Side-chain swaps in a minibinder against 16S rRNA aminocarboxypropyltransferase

The target was 16S rRNA aminocarboxypropyltransferase from Nitrososphaerota.

Target sequence: MRAFAFLLNQDDPRKCTALKLIKFGTVIPTRVIKHSMLVLNPFAGEVVCKTDKNLVDSLCVIDCSWNKAQAVLTNYKFLKKGVVRRIPALLAGNPVNYARLGRLSSVESMSACYYVLGEKKFANSLLNKFKWGHTFIELNHDALEDYSAADNRKEVMKIETEYFGNKILENNVY

Starting binder sequence: MTEKALKLARKLFLKAMAEFGSKVKSSEEFLEFFKKNLPKELKEAEEVLKKNGSSKEEMYDYLEERFEKIFSLYKSN

A model of the two together, with the target as the first chain:
Amino acid sequence: MRAFAFLLNQDDPRKCTALKLIKFGTVIPTRVIKHSMLVLNPFAGEVVCKTDKNLVDSLCVIDCSWNKAQAVLTNYKFLKKGVVRRIPALLAGNPVNYARLGRLSSVESMSACYYVLGEKKFANSLLNKFKWGHTFIELNHDALEDYSAADNRKEVMKIETEYFGNKILENNVY
Amino acid sequence: MTEKALKLARKLFLKAMAEFGSKVKSSEEFLEFFKKNLPKELKEAEEVLKKNGSSKEEMYDYLEERFEKIFSLYKSN
């Protein structure tokens, strides 16, 4: 399914990965969020699971800075459109946040989403644009496989707790 | 290792990486950090391995190999 990026005109490391993917033609910039989009929001109440692929025709990442993400992503009314989901708990592979829980770049978030939905080849191909991209997949391989095999959101959340229980409690975002 | 032991080691690895992975500079240090930061989790895993007939040495090799692979990828960036 197609990948979109909703750009909020903010300068941060997360914006750089979405812009690189747009430059390569892998991701389409948009100013509109449709009801048929799966929208990635780290503050969403519901985690993505494989059956979400039946509700959507495309993926949309919202490209904003982590410093501003909470205020932006909780207050914008357009974030009520689409199928809004968060990524399950995973460790960042990018050099800025290496091994940090939930501090994913835009490309890592998109790759994780495609992986969970079963598009594992495309998930890997997104990361190929980044020298460090394979670090993310290798680091999280087992968790990504377990999340993609989960039958529902309850099972995804159970897997999160099994891997990261104490660390999730220390991280207000996940 | 058995399938059950492998599942345990996989979960233990990611928990360790989340807790202290960015601080470790070599595979030799990885188990030392583990014993310092997650001693209860490591001991519990060793007890489960004993009950299942799996060796803790095999788990240690697995954890160090996983870390070395990940760290090598990270360092090459």

All structures and binding effects described here were predicted by computation, and none is an experimental finding.

Mutant 1. The S22D swap gave no change in predicted affinity relative to the reference, meaning the best design so far, here the starting binder. Ser22, in a binder loop, lay against the target's Tyr98, and aspartate did the same. The added charge formed no salt bridge, and the swap was not kept.

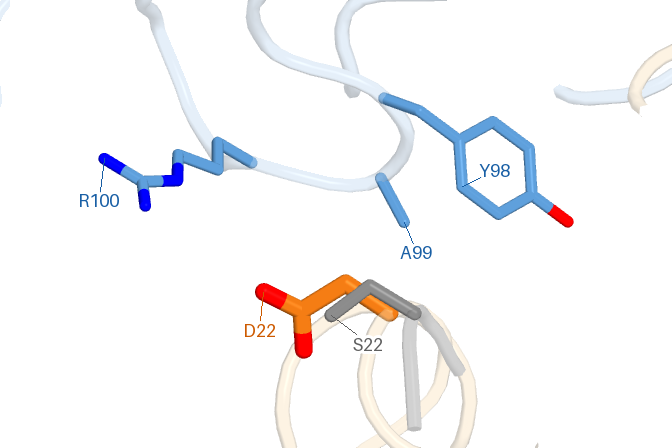
S22D near the target's Tyr98, Ala99 and Arg100, with the old side chain in gray, the new one in orange and target residues in blue. Here and below, any dashes link polar atoms that lie close in one sampled model; some don't hold up in repeat predictions, and the text doesn't count them.

Mutant 2. The binder was altered by L73Y and N77Y, and its modelled grip stayed about as it was. Leu73, in helix 4, had rested on the target's Thr135 and Glu138, whereas tyrosine reached His134 and Glu138. At the binder's C-terminus, Asn77 had hydrogen-bonded to target Thr135 and the Trp132 backbone. Tyr77 gave up those bonds but lay against Pro95, Lys131 and Trp132. New packing may have offset the lost bonds, and neither swap was retained.

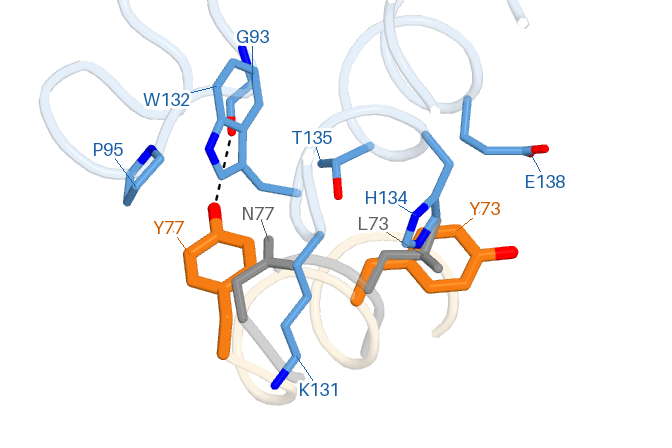
L73Y and N77Y beside the target's Pro95, Lys131, Trp132, His134, Thr135 and Glu138.

Mutant 3. S22M together with F67W was predicted to worsen binding greatly. Methionine kept the loop's contact with target Tyr98 and extended to Arg100. Phe67, in helix 4, had only grazed Tyr98, and tryptophan made no lasting target contact. These small differences did not explain so large a loss. The bulkier ring may have disturbed the binder's own packing, but its effect was not isolated. Both swaps were dropped.

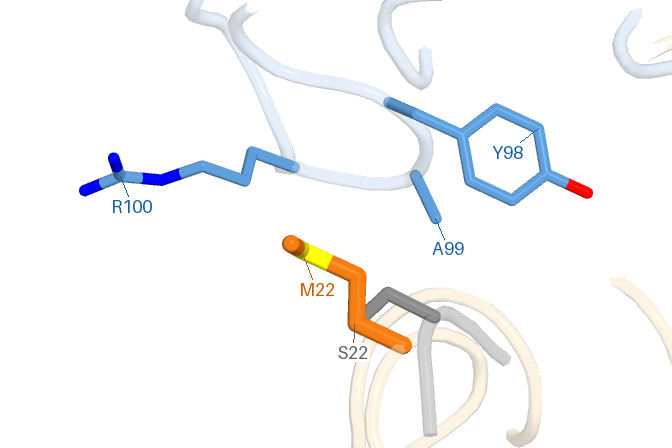
S22M near the target's Tyr98, Ala99 and Arg100.

Mutant 4. The pair S76E and N77Q was judged neutral for predicted binding. Position 76, at the end of helix 4, had no persistent target contact as either serine or glutamate. Gln77 lost the hydrogen bond to the backbone of target Trp132, but still leaned on that residue and bonded to Thr135. The longer amide thus appeared to do much the same job, and the reference stood.

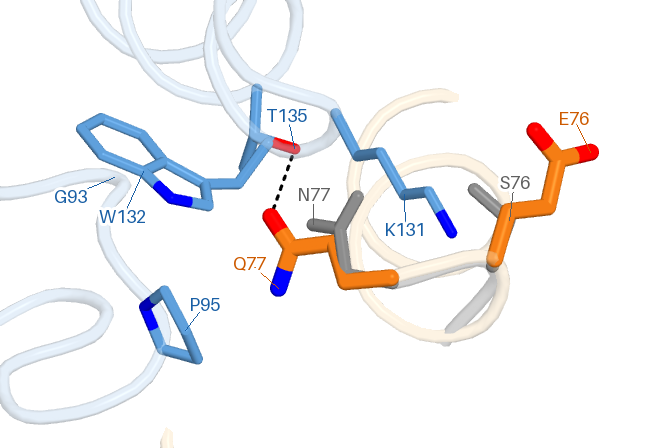
S76E and N77Q with the target's Pro95, Lys131, Trp132 and Thr135.

Mutant 5. With A18E and S22T, affinity was estimated to be lower than that of the reference. Ala18, in helix 1, had nestled against the target's Leu91 and Phe164. Glutamate kept Leu91 and formed a salt bridge with Lys167, but left Phe164. Thr22 met target Tyr98 as serine had. A carboxylate probably suited the nonpolar patch poorly despite its salt bridge, although the threonine could also have contributed. The pair was discarded.

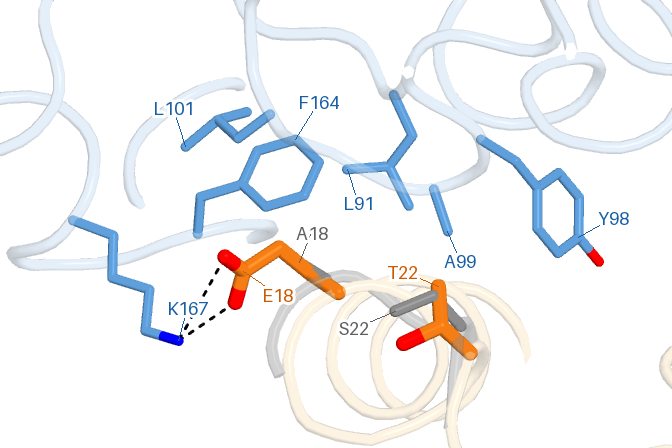
A18E and S22T among the target's Leu91, Tyr98, Phe164 and Lys167.

Mutant 6. The swaps K11I and R66I left the computed hold neither tighter nor looser. In helix 1, Ile11 preserved the packing of Lys11 against target Glu162 and Tyr163, without the salt bridge to Glu162. In helix 4, Arg66 had paired with target Asp142 and bonded to the backbone of Glu138 and Leu139, while isoleucine made no stable contact. The binder's Asn77 also lost its bond to Thr135. Compensation may have come from the binder's Lys7, which now paired with target Asp146, and its Met17, which reached Tyr98. The reference was unchanged.

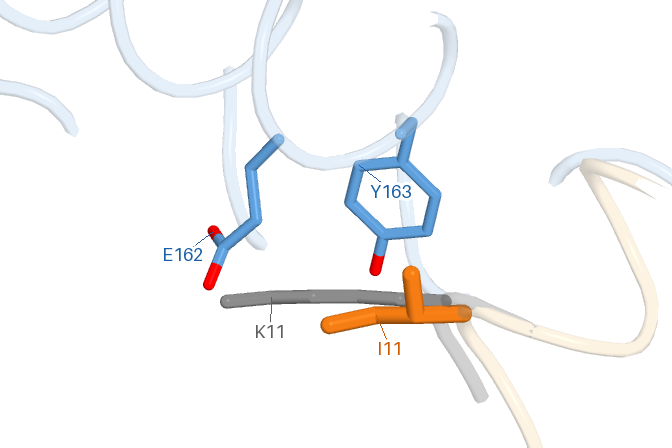
K11I against the target's Glu162 and Tyr163.

Mutant 7. Combining L14A with F71W produced no appreciable change in predicted affinity. Leu14, in helix 1, had sat among the target's Leu91, Leu139, Tyr163 and Phe164, and alanine retained only the aromatic partners. Position 71, in helix 4, merely brushed target Tyr98 with either ring. The binder's Ala18 also parted from Leu91, and its Asn77 lost the bond to Thr135. The contacts did not explain why these losses cost so little. Neither swap was adopted.

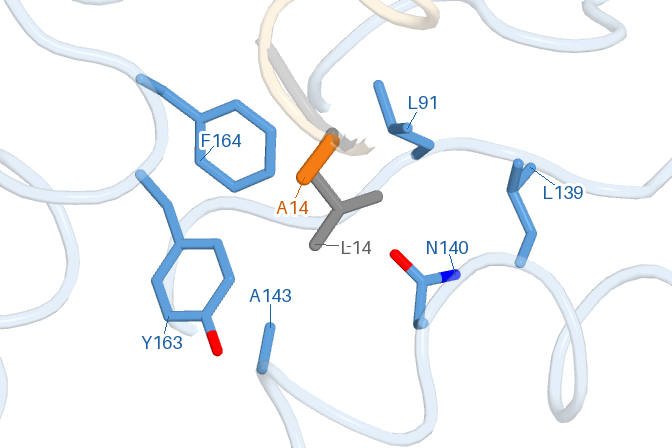
L14A amid the target's Leu91, Leu139, Tyr163 and Phe164.

Mutant 8. M17N and F67Y were introduced, and the modelled grip loosened sharply. Asn17, in helix 1, still touched target Leu139, but put a polar amide where methionine had offered a nonpolar surface. Tyr67 lost the faint contact with target Tyr98. Elsewhere, the binder's Leu14, Ile70 and Leu73 lost touch with Leu139, Tyr98 and Thr135, respectively, suggesting a shift across the interface. As in mutant 3, replacing Phe67 accompanied a large loss, though again alongside another swap. Both were rejected.

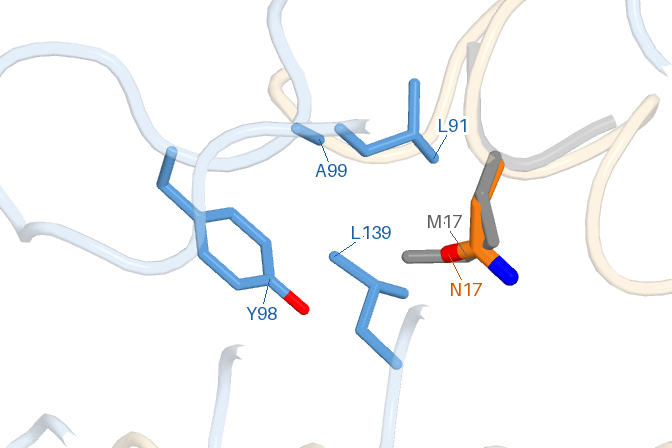
M17N near the target's Leu91, Tyr98 and Leu139.

Mutant 9. R10N with A18F tended to worsen predicted binding. Arg10, in helix 1, had formed a salt bridge with target Asp142, which asparagine replaced with a hydrogen bond. Phe18 kept target Leu91 and Phe164 and added Leu101, Lys167 and Asn171, but the binder's Lys11 no longer packed against Glu162, and its Asn77 lost the bond to Thr135. The missing charge, a ring too large for its site, or both could have been responsible. The pair was set aside.

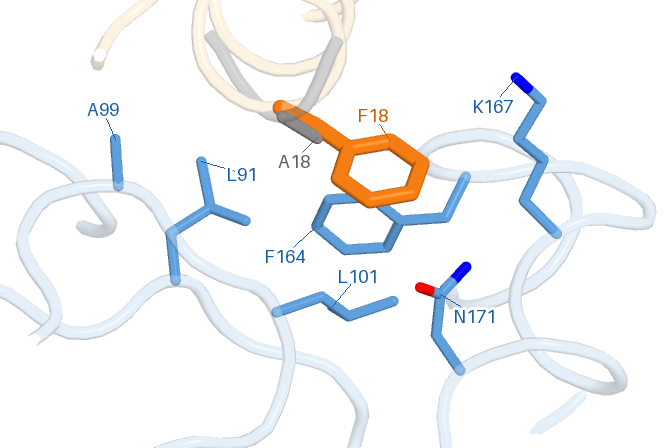
A18F among the target's Leu91, Leu101, Phe164, Lys167 and Asn171.

Mutant 10. K69Y came out a winner for predicted binding. Lys69, in helix 4, had lain against target Glu138 and formed a salt bridge with it. Tyrosine kept the packing without the charge. Salt bridges at a protein's surface often contribute little because water competes for both partners, so a broad, less flexible ring may have been the better cover for this glutamate. This mutant became the reference.

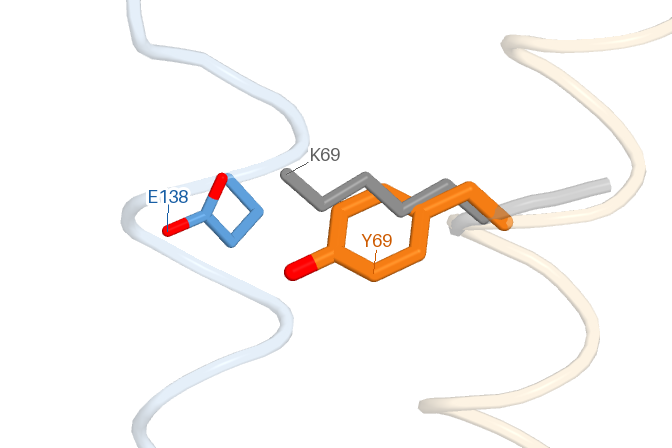
K69Y beside the target's Glu138.

Mutant 11. For R10K with Y74H, the estimated affinity was higher than that of the reference. Lys10 preserved the packing and salt bridge with target Asp142, unlike the asparagine of mutant 9. His74, in helix 4, lay against target Tyr98 just as tyrosine had, using a smaller ring. With the partners unchanged, the contacts neither explained the gain nor showed which swap supplied it. Both were carried forward.

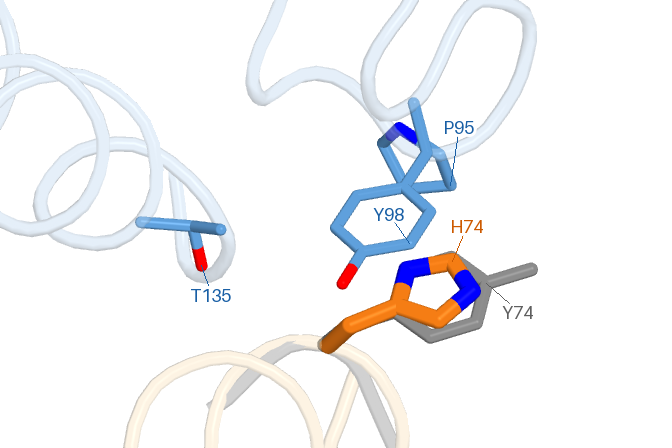
Y74H with the target's Pro95, Tyr98 and Thr135.

Mutant 12. The I70R swap made the computed hold much looser. Ile70, in helix 4, had fitted against the target's Tyr98, Glu138 and Leu139. Arginine gained a salt bridge and a backbone hydrogen bond with Glu138, but abandoned Tyr98. On helix 1 of the binder, Leu14 lost Leu91 and Leu139, and Ala18 lost Leu91, while Met17 picked up Leu91 and Tyr98. The long, charged side chain apparently disrupted the hydrophobic centre of the interface, at a cost its polar bonds could not repay. Isoleucine stayed.

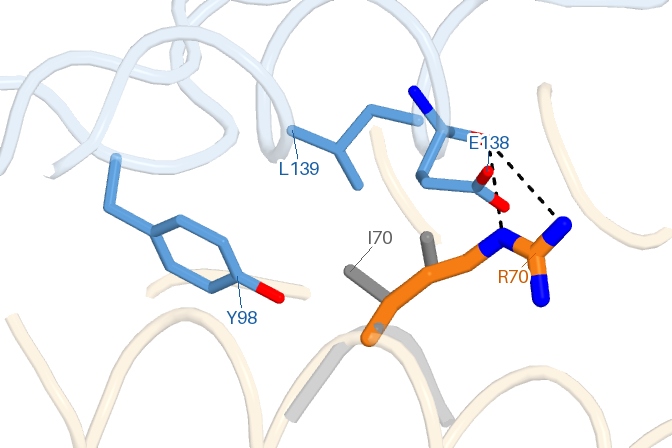
I70R against the target's Tyr98, Glu138 and Leu139.

Mutant 13. S22D, now made in the reference from mutant 11, again gave essentially no change in predicted affinity. Aspartate and serine both touched target Tyr98, suggesting that this loop position tolerated a small acidic residue without profiting from it. Serine was retained.

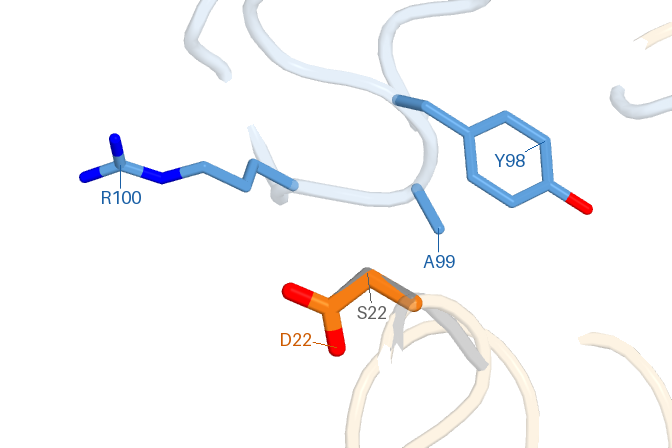
S22D beside the target's Tyr98, Ala99 and Arg100.

Mutant 14. The binder received K15A and L73A, and its modelled grip weakened severely. Position 15, in helix 1, only skimmed target Tyr163 before and after. Ala73 touched target His134 but lost leucine's contacts with Thr135 and Glu138, while the binder's Tyr69 gained a hydrogen bond to Glu138. Since tyrosine had been tolerated at position 73 in mutant 2, lost bulk there was a plausible cause, though K15A could not be excluded. Neither swap was kept.

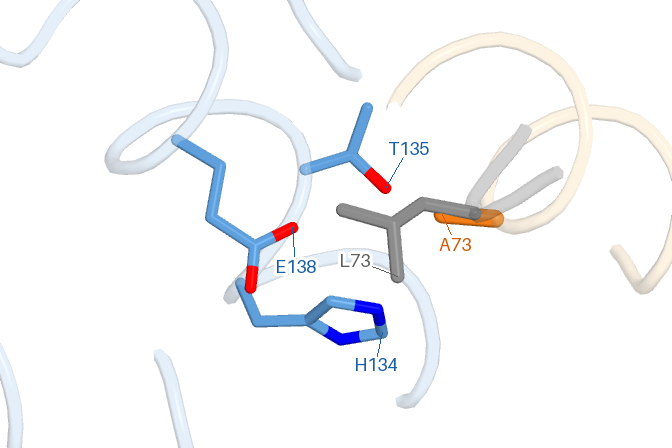
L73A near the target's His134, Thr135 and Glu138.

Mutant 15. K15R with S72K was predicted to improve binding. Whereas Lys15 had scarcely reached target Tyr163, arginine lay against Phe164 and hydrogen-bonded to its backbone. Position 72, in helix 4, made no sustained target contact with either side chain. The arginine, whose flat guanidinium group can both pack and donate hydrogen bonds, was therefore the likelier contributor, although it was not tested alone. Both swaps were kept.

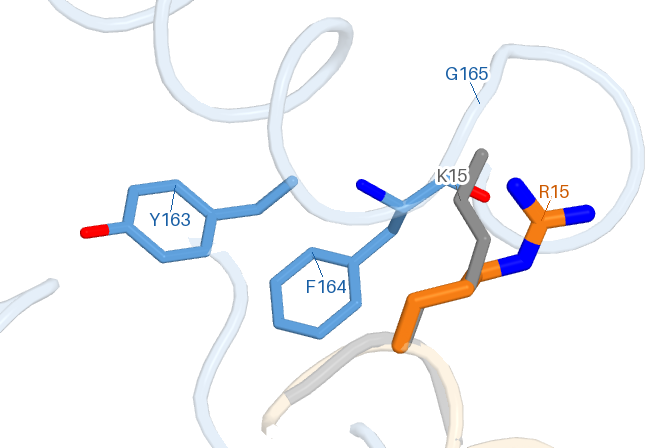
K15R with the target's Tyr163, Phe164 and Gly165.

Mutant 15 was the best design overall, carrying R10K, K15R, K69Y, S72K and Y74H. Its predicted binding was far better than that of the starting binder, and its interface was modelled with confidence.

Final binder sequence: MTEKALKLAKKLFLRAMAEFGSKVKSSEEFLEFFKKNLPKELKEAEEVLKKNGSSKEEMYDYLEERFEYIFKLHKSN

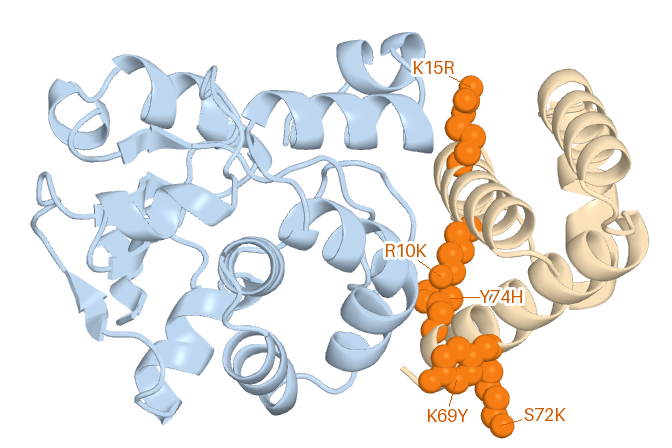
The whole final complex, with the target in pale blue, the binder in pale orange and the side chains that differ from the start as orange spheres.

Overall, the predictions favored a nonpolar centre, with the binder's Leu14, Met17, Ala18 and Ile70 covering the target's Leu91, Tyr98, Leu139, Tyr163 and Phe164. Ile70 had the clearest support, whereas Leu14 could be shortened in one paired mutant. Around this centre, they favored a positive residue at binder position 10 facing Asp142, arginine at 15 reaching the Phe164 backbone, tyrosine at 69 and a sizeable side chain at 73 over Glu138, and histidine at 74 against Tyr98. Of these preferences, only the tyrosine was isolated by a single swap. Binder positions 11, 66 and 77 supplied polar contacts but tolerated the replacements tried.

The predictions argued against arginine at binder position 70 and, less certainly because the swaps were paired, against a polar residue at 17, charge or bulk at 18, alanine at 73 and replacement of Phe67. They did not favor gaining a salt bridge at the expense of hydrophobic packing.